Q: How can a helical minibinder cover a surface that mixes greasy side chains with charged groups and exposed backbone, which need partners once water is displaced? The target is a thioredoxin-like fold domain-containing protein from Rhodobacterales.

Target sequence: MRILLKSLTFFTLALFLSSNFLNAADKFNLIYVEQQGCIYCEIWDEELSAIYPKTDEGNFAPLVRVDISEYEEKIEFVNPVVFTPTFILTKNLREIARIEGYIGDDLFWGMLEVVLKRETNFDEDLIKVNE

Starting binder: DDEVEEFLEEIEDMSLQDRMHMLIQKFQKLYIKVDEEQFDILDEGYEKMAEVIYQYRNGEISEEEVIEELKEILREAVEAIEEIDRRNQ

The predicted pose of the binder on its target:
Amino acid sequence: MRILLKSLTFFTLALFLSSNFLNAADKFNLIYVEQQGCIYCEIWDEELSAIYPKTDEGNFAPLVRVDISEYEEKIEFVNPVVFTPTFILTKNLREIARIEGYIGDDLFWGMLEVVLKRETNFDEDLIKVNE
Amino acid sequence: DDEVEEFLEEIEDMSLQDRMHMLIQKFQKLYIKVDEEQFDILDEGYEKMAEVIYQYRNGEISEEEVIEELKEILREAVEAIEEIDRRNQ
């Protein structure tokens, strides 16, 4: 999925100038959709919640927690959330990928690497920082 | 094939919700195993899974139907990937 702001509007020349003015870096988040009593959520919290913000992935896409009962009012998703936990990767507040469910850290990190490499410049930004 | 059928036997005694959870997770694991060129094939299957689950949540299909459809989507995705791997030899 492209991150280019389509000139989604042939509104005006002013819109083009605004796009040029707003050459800020893209903002990514990992939206963690949870609910009370979710066993798989409790496992993720126990295993990874303290670790995630300390990783390169967590710094690139900071975690934002949302209860499944409230997600429809705060964030627009491409598809309904039908499992908890569900992790929604967003770019500039739009869903670009998701990981549904949690059964272990190896699969979680593997899937996160897949979606970050596929949908973002995560590896390229990491390389630039270390140069 | 044997790996997929063993997995399907392992989850048979689980609750409906746990079986759906395990099936979607097993499908997502395919993305880790394949080259980026094969992602479009998986994307098609994953969209079908989302639609089937949505139909179940809306009462359009039964518990038995959602599970059987998810199993078939997983089998088809695995078979498609294996066929492509055979061609690339």
């Amino acid at each position: 999925m492209r991150i280019l702001l389509k000139s989604l509007t042939f509104f005006t020349l002013a819109l083009f100038l605004s796009s040029n003015f707003l050459n800020a870096a893209d903002k990514f988040n990992l939206i963690y959709v949870e609910q009370q009593g979710c066993i798989y959520c409790e496992i993720w919290d126990e295993e990874l919640s303290a670790i995630y913000p300390k990783t390169d992935e967590g710094n690139f896409a900071p975690l934002v927690r949302v209860d499944i009962s409230e997600y429809e009012e705060k964030i627009e998703f491409v598809n309904p959330v039908v499992f908890t936990p569900t992790f929604i990767l967003t770019k500039n507040l739009r869903e670009i990928a998701r990981i549904e469910g949690y059964i272990g850290d190896d699969l979680f990190w593997g899937m996160l690497e897949v979606v970050l490499k596929r949908e973002t410049n995560f590896d390229e930004d990491l390389i630039k920082v270390n140069e | 094939d044997d790996e997929v059928e063993e997995f399907l036997e392992e989850i048979e005694d689980m609750s409906l919700q746990d079986r759906m959870h395990m099936l979607i997770q097993k499908f997502q694991k395919l993305y880790i195993k394949v080259d980026e060129e094969q992602f479009d094939i998986l994307d098609e299957g994953y969209e079908k899974m989302a639609e089937v689950i949505y139909q179940y949540r809306n009462g359009e299909i039964s518990e038995e139907e959602v599970i059987e459809e998810l199993k078939e989507i997983l089998r088809e995705a695995v078979e498609a990937i294996e066929e492509i791997d055979r061609r690339n030899q």

A: The binder lays its second and third helices across the target's loops, a strand and a helix. Every structure and binding effect here is inferred by computation, and none is observed. Each variant carries substitutions in the binder and is compared with the parent, the best design so far.

Q: What comes of p.Gln17Trp with p.Gln25Ser? Gln17 grazes target Val82 and Phe83. Gln25 hydrogen-bonds to the target backbone at Glu100, Gly101 and Ile103, and lies against Gly101, Tyr102, Ile103 and Leu107.

A: The pair is predicted to be tolerated, with no clear gain, so the parent stays. Trp17 rests on target Tyr40 and Phe83, while Ser25 keeps only Ile103. New aromatic packing may offset the lost hydrogen bonds.

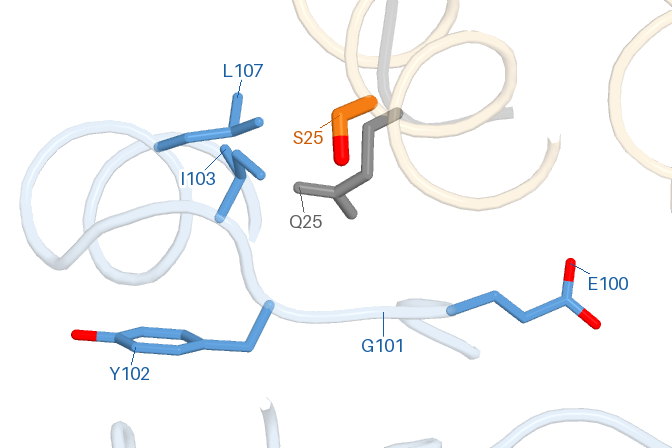
Binder p.Gln25Ser beside target Glu100 to Ile103 and Leu107, with the old side chain gray, the new one orange and target residues blue. Here and below, any dashes link polar atoms that lie close in one sampled model; the description keeps to bonds found in a majority of the models.

Q: What about p.Ile32Ala, p.Phe39Tyr and p.Arg57Asn? Ile32 sits on target Leu107, Gly110 and Met111, Phe39 on Val114 and Arg118, and Arg57 touches Val82 and hydrogen-bonds to its backbone.

A: Together they are predicted to impair binding severely, and no reliable pose emerges. Alanine could leave a hollow against the target helix, but any of the three might be responsible.

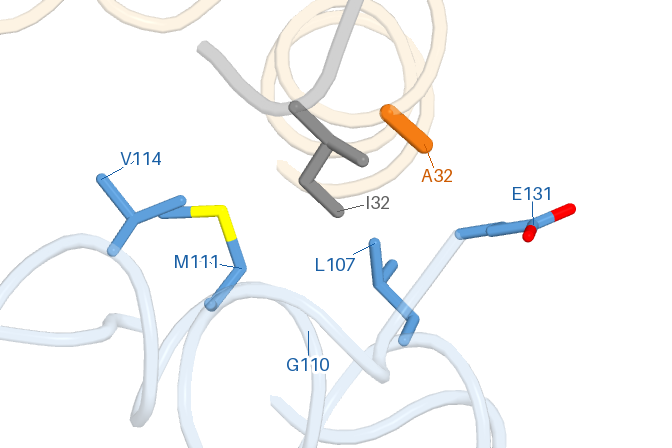
Binder p.Ile32Ala with target Leu107, Gly110, Met111 and Val114.

Q: Suppose p.Phe39Tyr comes with p.Gln25His and p.Tyr31Lys instead? Besides the Phe39 packing and Gln25 backbone bonds, this alters Tyr31, which leans on target Met111.

A: This variant is predicted to be very damaging, and its placement is uncertain. Histidine may fit the backbone groups poorly, and lysine brings charge near methionine. The shared tyrosine is also suspect, though it is never isolated.

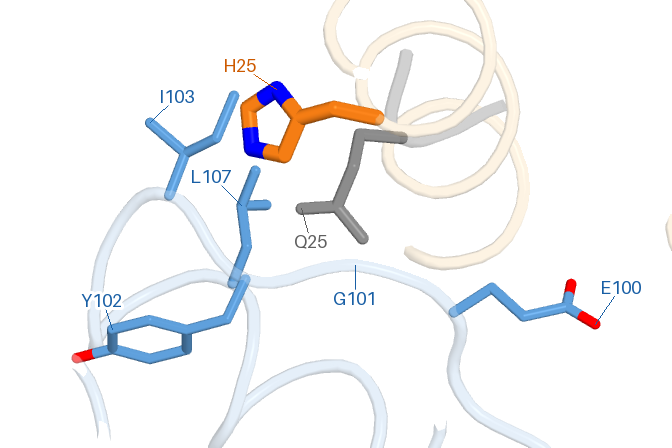
Binder p.Gln25His with target Glu100 to Ile103 and Leu107.

Q: Binder Ile24 packs against target Phe83. What does p.Ile24Lys do alone?

A: It is predicted to diminish binding sharply, leaving no trustworthy complex. A branched hydrocarbon suits a phenyl ring, whereas lysine probably pays heavily to shed water there.

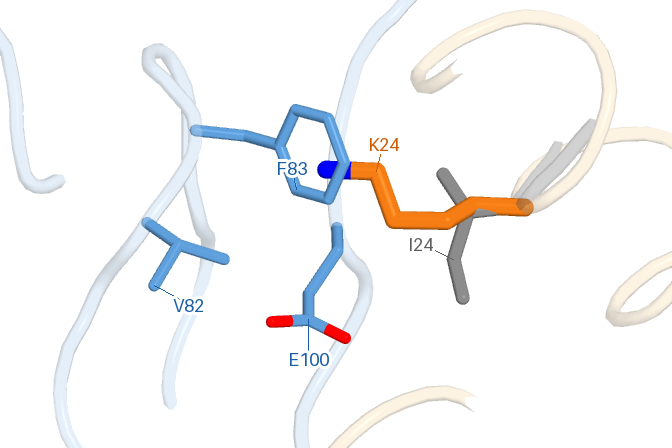
Binder p.Ile24Lys, overlaid on the parent's pose, with target Val82, Phe83 and Glu100.

Q: How do p.Asp18Asn, p.Phe39Leu and p.Tyr46Arg fare? Asp18 hydrogen-bonds to target Tyr40, Tyr46 does so to Glu100, and Phe39 covers Val114 and Arg118.

A: They are predicted to impair binding. Asn18 keeps the bond to target Tyr40, Leu39 retains only Arg118, and Arg46 lies against Arg98 and Glu100 without the old hydrogen bond. Binder Met20 also leaves target Phe83. Thinner nonpolar packing may contribute, but the substitutions cannot be separated.

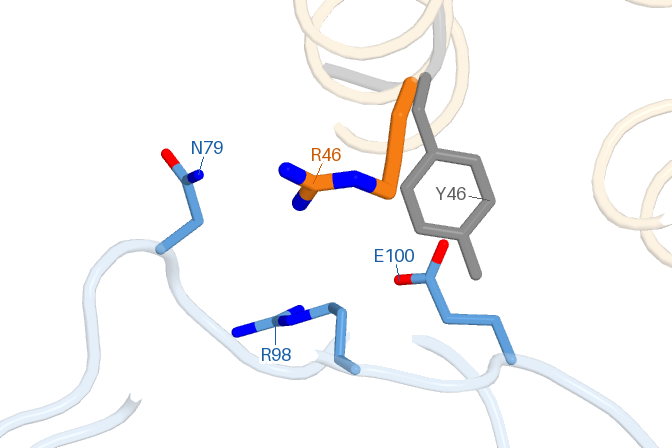
Binder p.Tyr46Arg with target Asn79, Arg98 and Glu100, the parent overlaid on the new pose.

Q: And p.Gln25Asn with p.Ile32Val? These shorten the side chains that meet the target backbone around Gly101 and the helix at Leu107, Gly110 and Met111.

A: The pair is predicted to be highly damaging, with no dependable pose. Each loses just one carbon, so reach may matter. Yet the even shorter Ser25 is tolerated alongside Trp17, so length at position 25 cannot be the whole explanation.

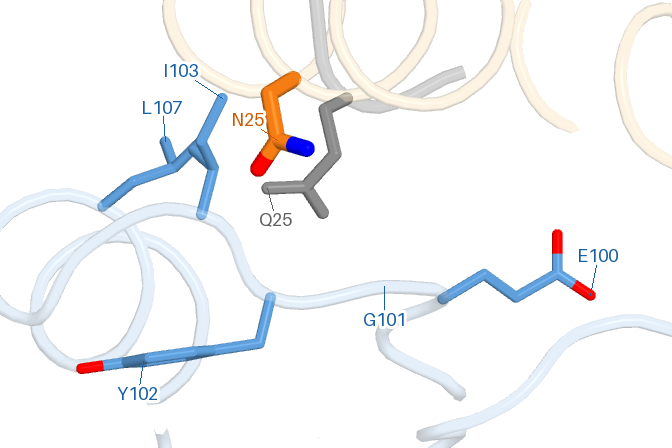
Binder p.Gln25Asn with target Glu100 to Ile103 and Leu107.

Q: Binder Met22 touches target Ile103. What happens with p.Met22Phe?

A: It is predicted to boost binding, and this variant becomes the parent. Phe22 keeps target Ile103 and also reaches Tyr40. A broad, rigid ring probably covers this nonpolar patch better than a flexible chain.

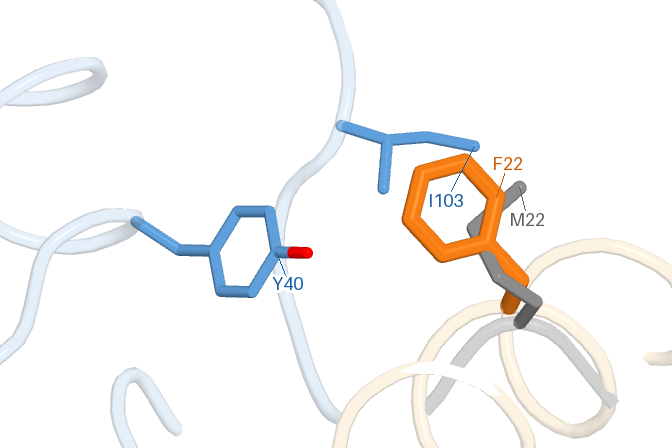
Binder p.Met22Phe with target Tyr40 and Ile103.

Q: With Phe22 in place, what does p.Ile24Lys do to the position facing target Phe83?

A: Again it is predicted to impair binding greatly, and no credible pose results. The extra packing nearby apparently cannot pay for a charge here.

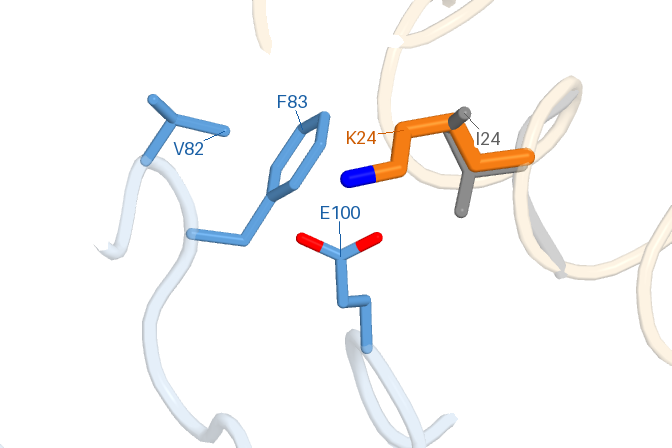
Binder p.Ile24Lys, laid onto the parent's pose, with target Val82, Phe83 and Glu100.

Q: Binder Met20, a turn away, also rests on target Phe83. How about p.Met20Asn?

A: That is predicted to diminish binding steeply, leaving the arrangement unresolved. A short polar amide is probably poor cover for the ring, and asparagine also favors helices less than methionine does.

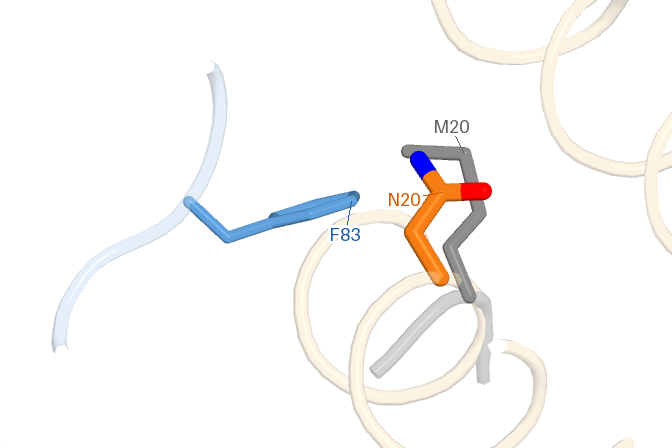
Binder p.Met20Asn with target Phe83.

Q: What of p.Tyr54Phe, where the tyrosine lies against target Pro80?

A: It is predicted to be tolerated, with little change, and is not carried forward. Phe54 only brushes the target proline, suggesting that neither the hydroxyl nor this contact contributes much.

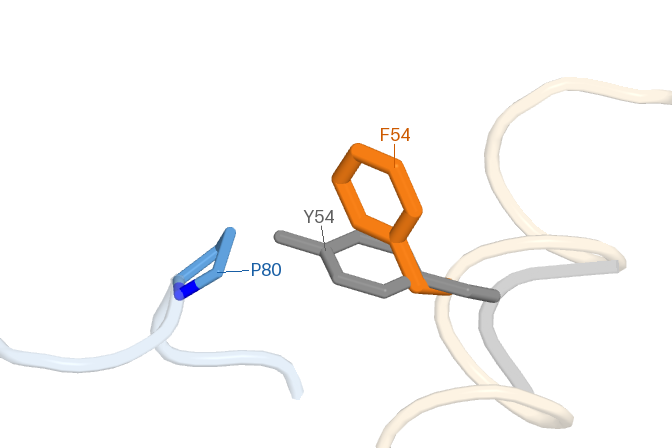
Binder p.Tyr54Phe with target Pro80.

Q: What follows from p.Asp18Lys with p.Tyr31Phe? The old residues hydrogen-bond to target Tyr40 and touch Met111, respectively.

A: The combination is predicted to be severely damaging, and the binder finds no convincing position. Reversing the charge near target Tyr40 is the larger chemical change, but the lost hydroxyl cannot be ruled out.

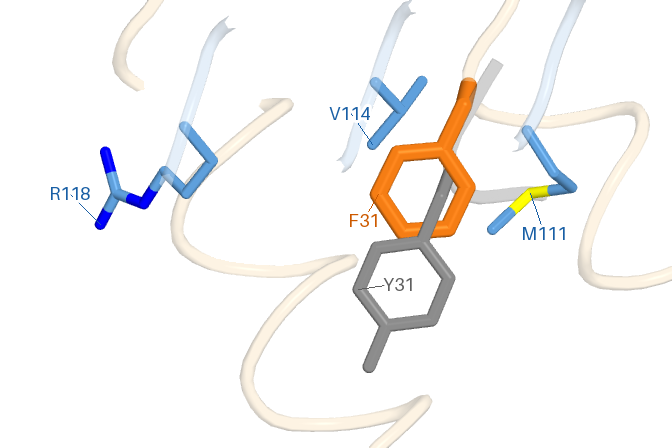
Binder p.Tyr31Phe with target Met111, Val114 and Arg118.

Q: What does p.Phe39Leu do by itself, replacing the ring on target Val114 and Arg118?

A: It is predicted to impair binding substantially. Leu39 hardly reaches target Arg118, and binder Ile32 loses target Met111. Being nonpolar seems insufficient here, and the ring's size and flat face probably matter.

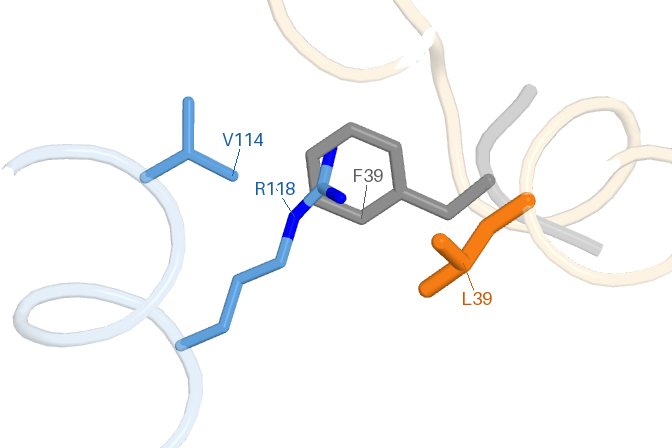
Binder p.Phe39Leu with target Val114 and Arg118.

Q: Binder Gln28 hydrogen-bonds to the backbone of target Glu100 and touches that residue and Met111. What about p.Gln28Asp?

A: Aspartate is predicted to diminish binding drastically, and no pose can be trusted. It is shorter, cannot normally donate a hydrogen bond and would bring negative charge toward a glutamate, any of which could explain the loss.

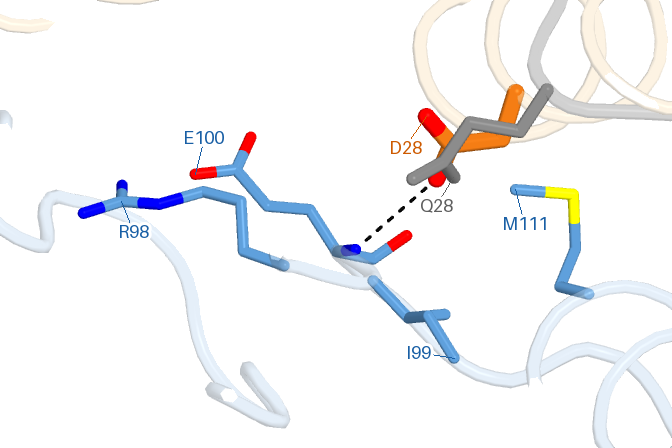
Binder p.Gln28Asp with target Arg98, Ile99, Glu100 and Met111.

Q: Binder Phe22 spans target Tyr40 and Ile103. How does p.Phe22Val compare?

A: It is predicted to be very damaging. Val22 makes no lasting contact with the target. The predicted order of phenylalanine, methionine and then valine suggests that this position rewards nonpolar bulk with enough reach.

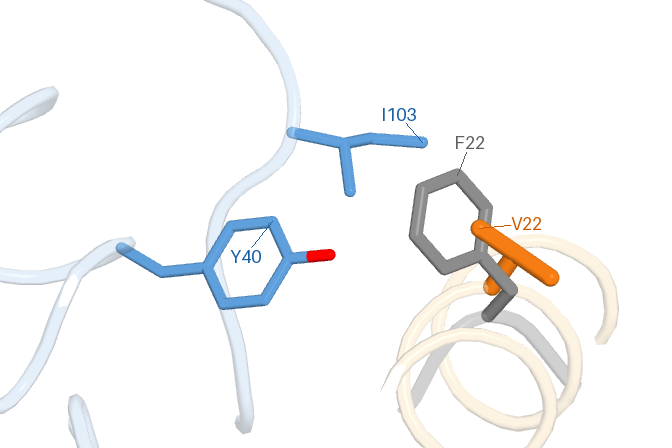
Binder p.Phe22Val with target Tyr40 and Ile103.

Q: And p.Phe39Gln, putting an amide where the ring meets target Val114 and Arg118?

A: Glutamine is predicted to impair binding heavily, with no well-defined complex. Like leucine, it lacks the broad aromatic face, and its polarity probably suits the target valine poorly.

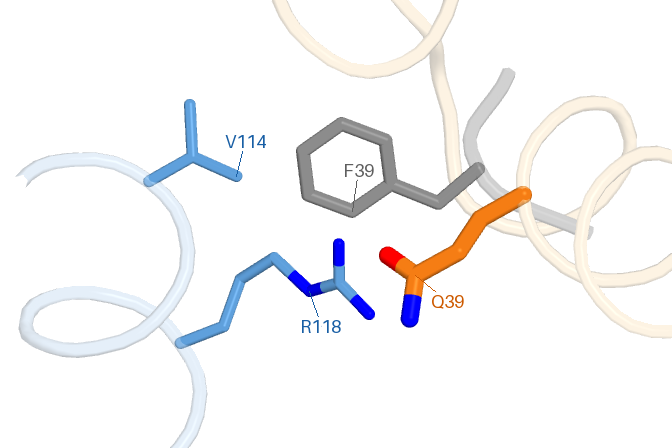
Binder p.Phe39Gln with target Val114 and Arg118.

Q: What about p.His21Tyr with p.Arg57Glu? His21 touches target Tyr40 and Gly101 and hydrogen-bonds to the Tyr102 backbone, while Arg57 holds Val82 through packing and a backbone bond.

A: The pair is predicted to improve binding, and both substitutions enter the parent. Tyr21 keeps the histidine's contacts and adds target Phe83 and Ile103. Glu57 merely skims Val82, and the binder loses hydrogen bonds from Asp18 to target Tyr40 and from Gln25 to Gly101. The larger ring plausibly outweighs these losses, though the charge reversal may contribute too.

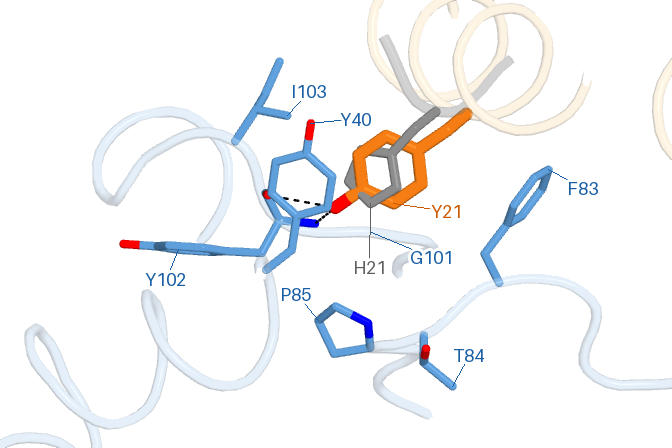
Binder p.His21Tyr with target Tyr40, Phe83 and Gly101 to Ile103.

Q: In this parent, Phe39 rests on target Arg118. What does p.Phe39Arg give?

A: It is predicted to diminish binding strongly. Arg39 still lies against the target arginine, placing positive charges close together. Repulsion probably adds to the cost of losing the ring.

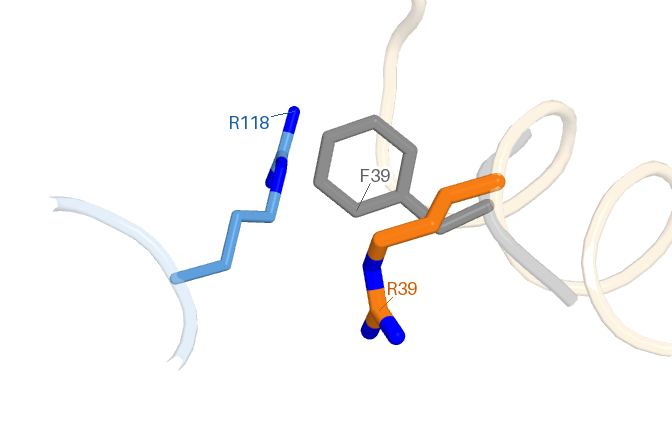
Binder p.Phe39Arg with target Arg118, the parent overlaid on the new pose.

Q: Binder Asp43 forms a salt bridge with that same arginine. What happens with p.Asp43Lys?

A: The reversal is predicted to be highly damaging. Lys43 pairs with target Glu119 instead, target Arg118 bonds to the backbone of binder Val34, and binder Phe22 loses target Ile103. The new bridge seems to come with a shifted fit that sacrifices packing elsewhere.

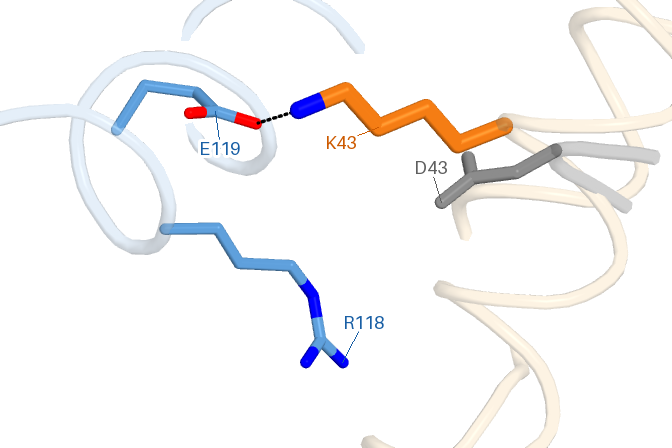
Binder p.Asp43Lys with target Arg118 and Glu119.

Q: How do p.Gln17Tyr, p.Asp35Thr and p.Glu69Gln fare? Gln17 grazes target Val82 and Phe83, while Asp35, in a loop, and Glu69, in the fourth helix, have no regular target partners.

A: They are predicted to be advantageous, and all three are kept. Tyr17 packs against target Phe83 and hydrogen-bonds to the Thr84 backbone, and binder Asp18 regains its bond to target Tyr40. Thr35 and Gln69 stay clear of the target. Tyrosine is the likeliest contributor, although removing two negative charges could also help.

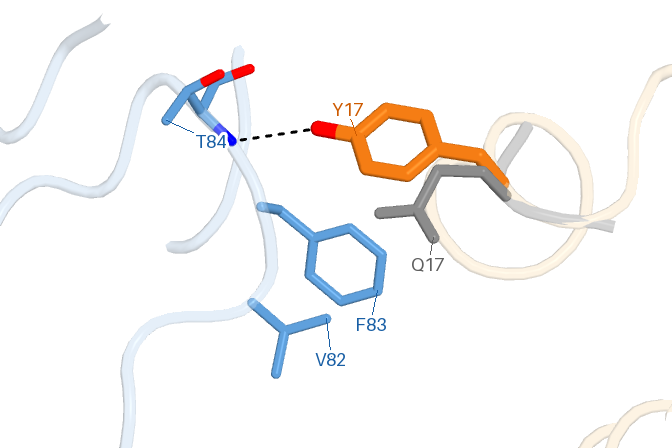
Binder p.Gln17Tyr with target Val82, Phe83 and Thr84.

Q: Which design comes out best overall?

A: That last variant, which combines p.Gln17Tyr, p.His21Tyr, p.Met22Phe, p.Asp35Thr, p.Arg57Glu and p.Glu69Gln. It is predicted to improve binding greatly over the start, and its interface is modelled with confidence.

Its sequence is: DDEVEEFLEEIEDMSLYDRMYFLIQKFQKLYIKVTEEQFDILDEGYEKMAEVIYQYENGEISEEEVIEQLKEILREAVEAIEEIDRRNQ

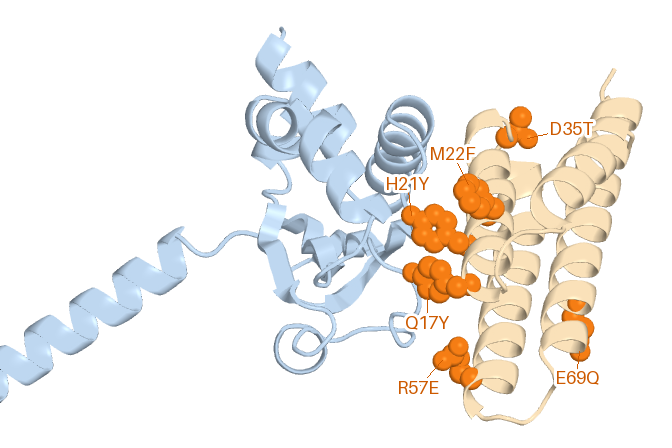
The whole final complex, with the target pale blue, the binder pale orange and side chains that differ from the start shown as orange spheres.

Q: What does this target want from a binder?

A: The predictions favor aromatic and aliphatic cover for target Tyr40, Phe83 and Ile103. On the binder, that means nonpolar Met20 and Ile24, a large ring at 22, and tyrosines at 17 and 21 that both pack and bond to backbone, though neither tyrosine is assessed alone. Binder Gln28 suits the backbone at target Glu100. Gln25 makes similar bonds, but serine can replace it when Trp17 is present.

Along the target helix, the predictions favor binder Phe39 and Asp43 beside target Arg118 and, less certainly, Ile32 against Leu107 and Met111. Binder positions 54 and 57 appear more forgiving. The changes to avoid are polar or charged residues at 20 and 24, a small side chain at 22, aspartate at 28, loss of the ring at 39, and positive charge facing target Arg118.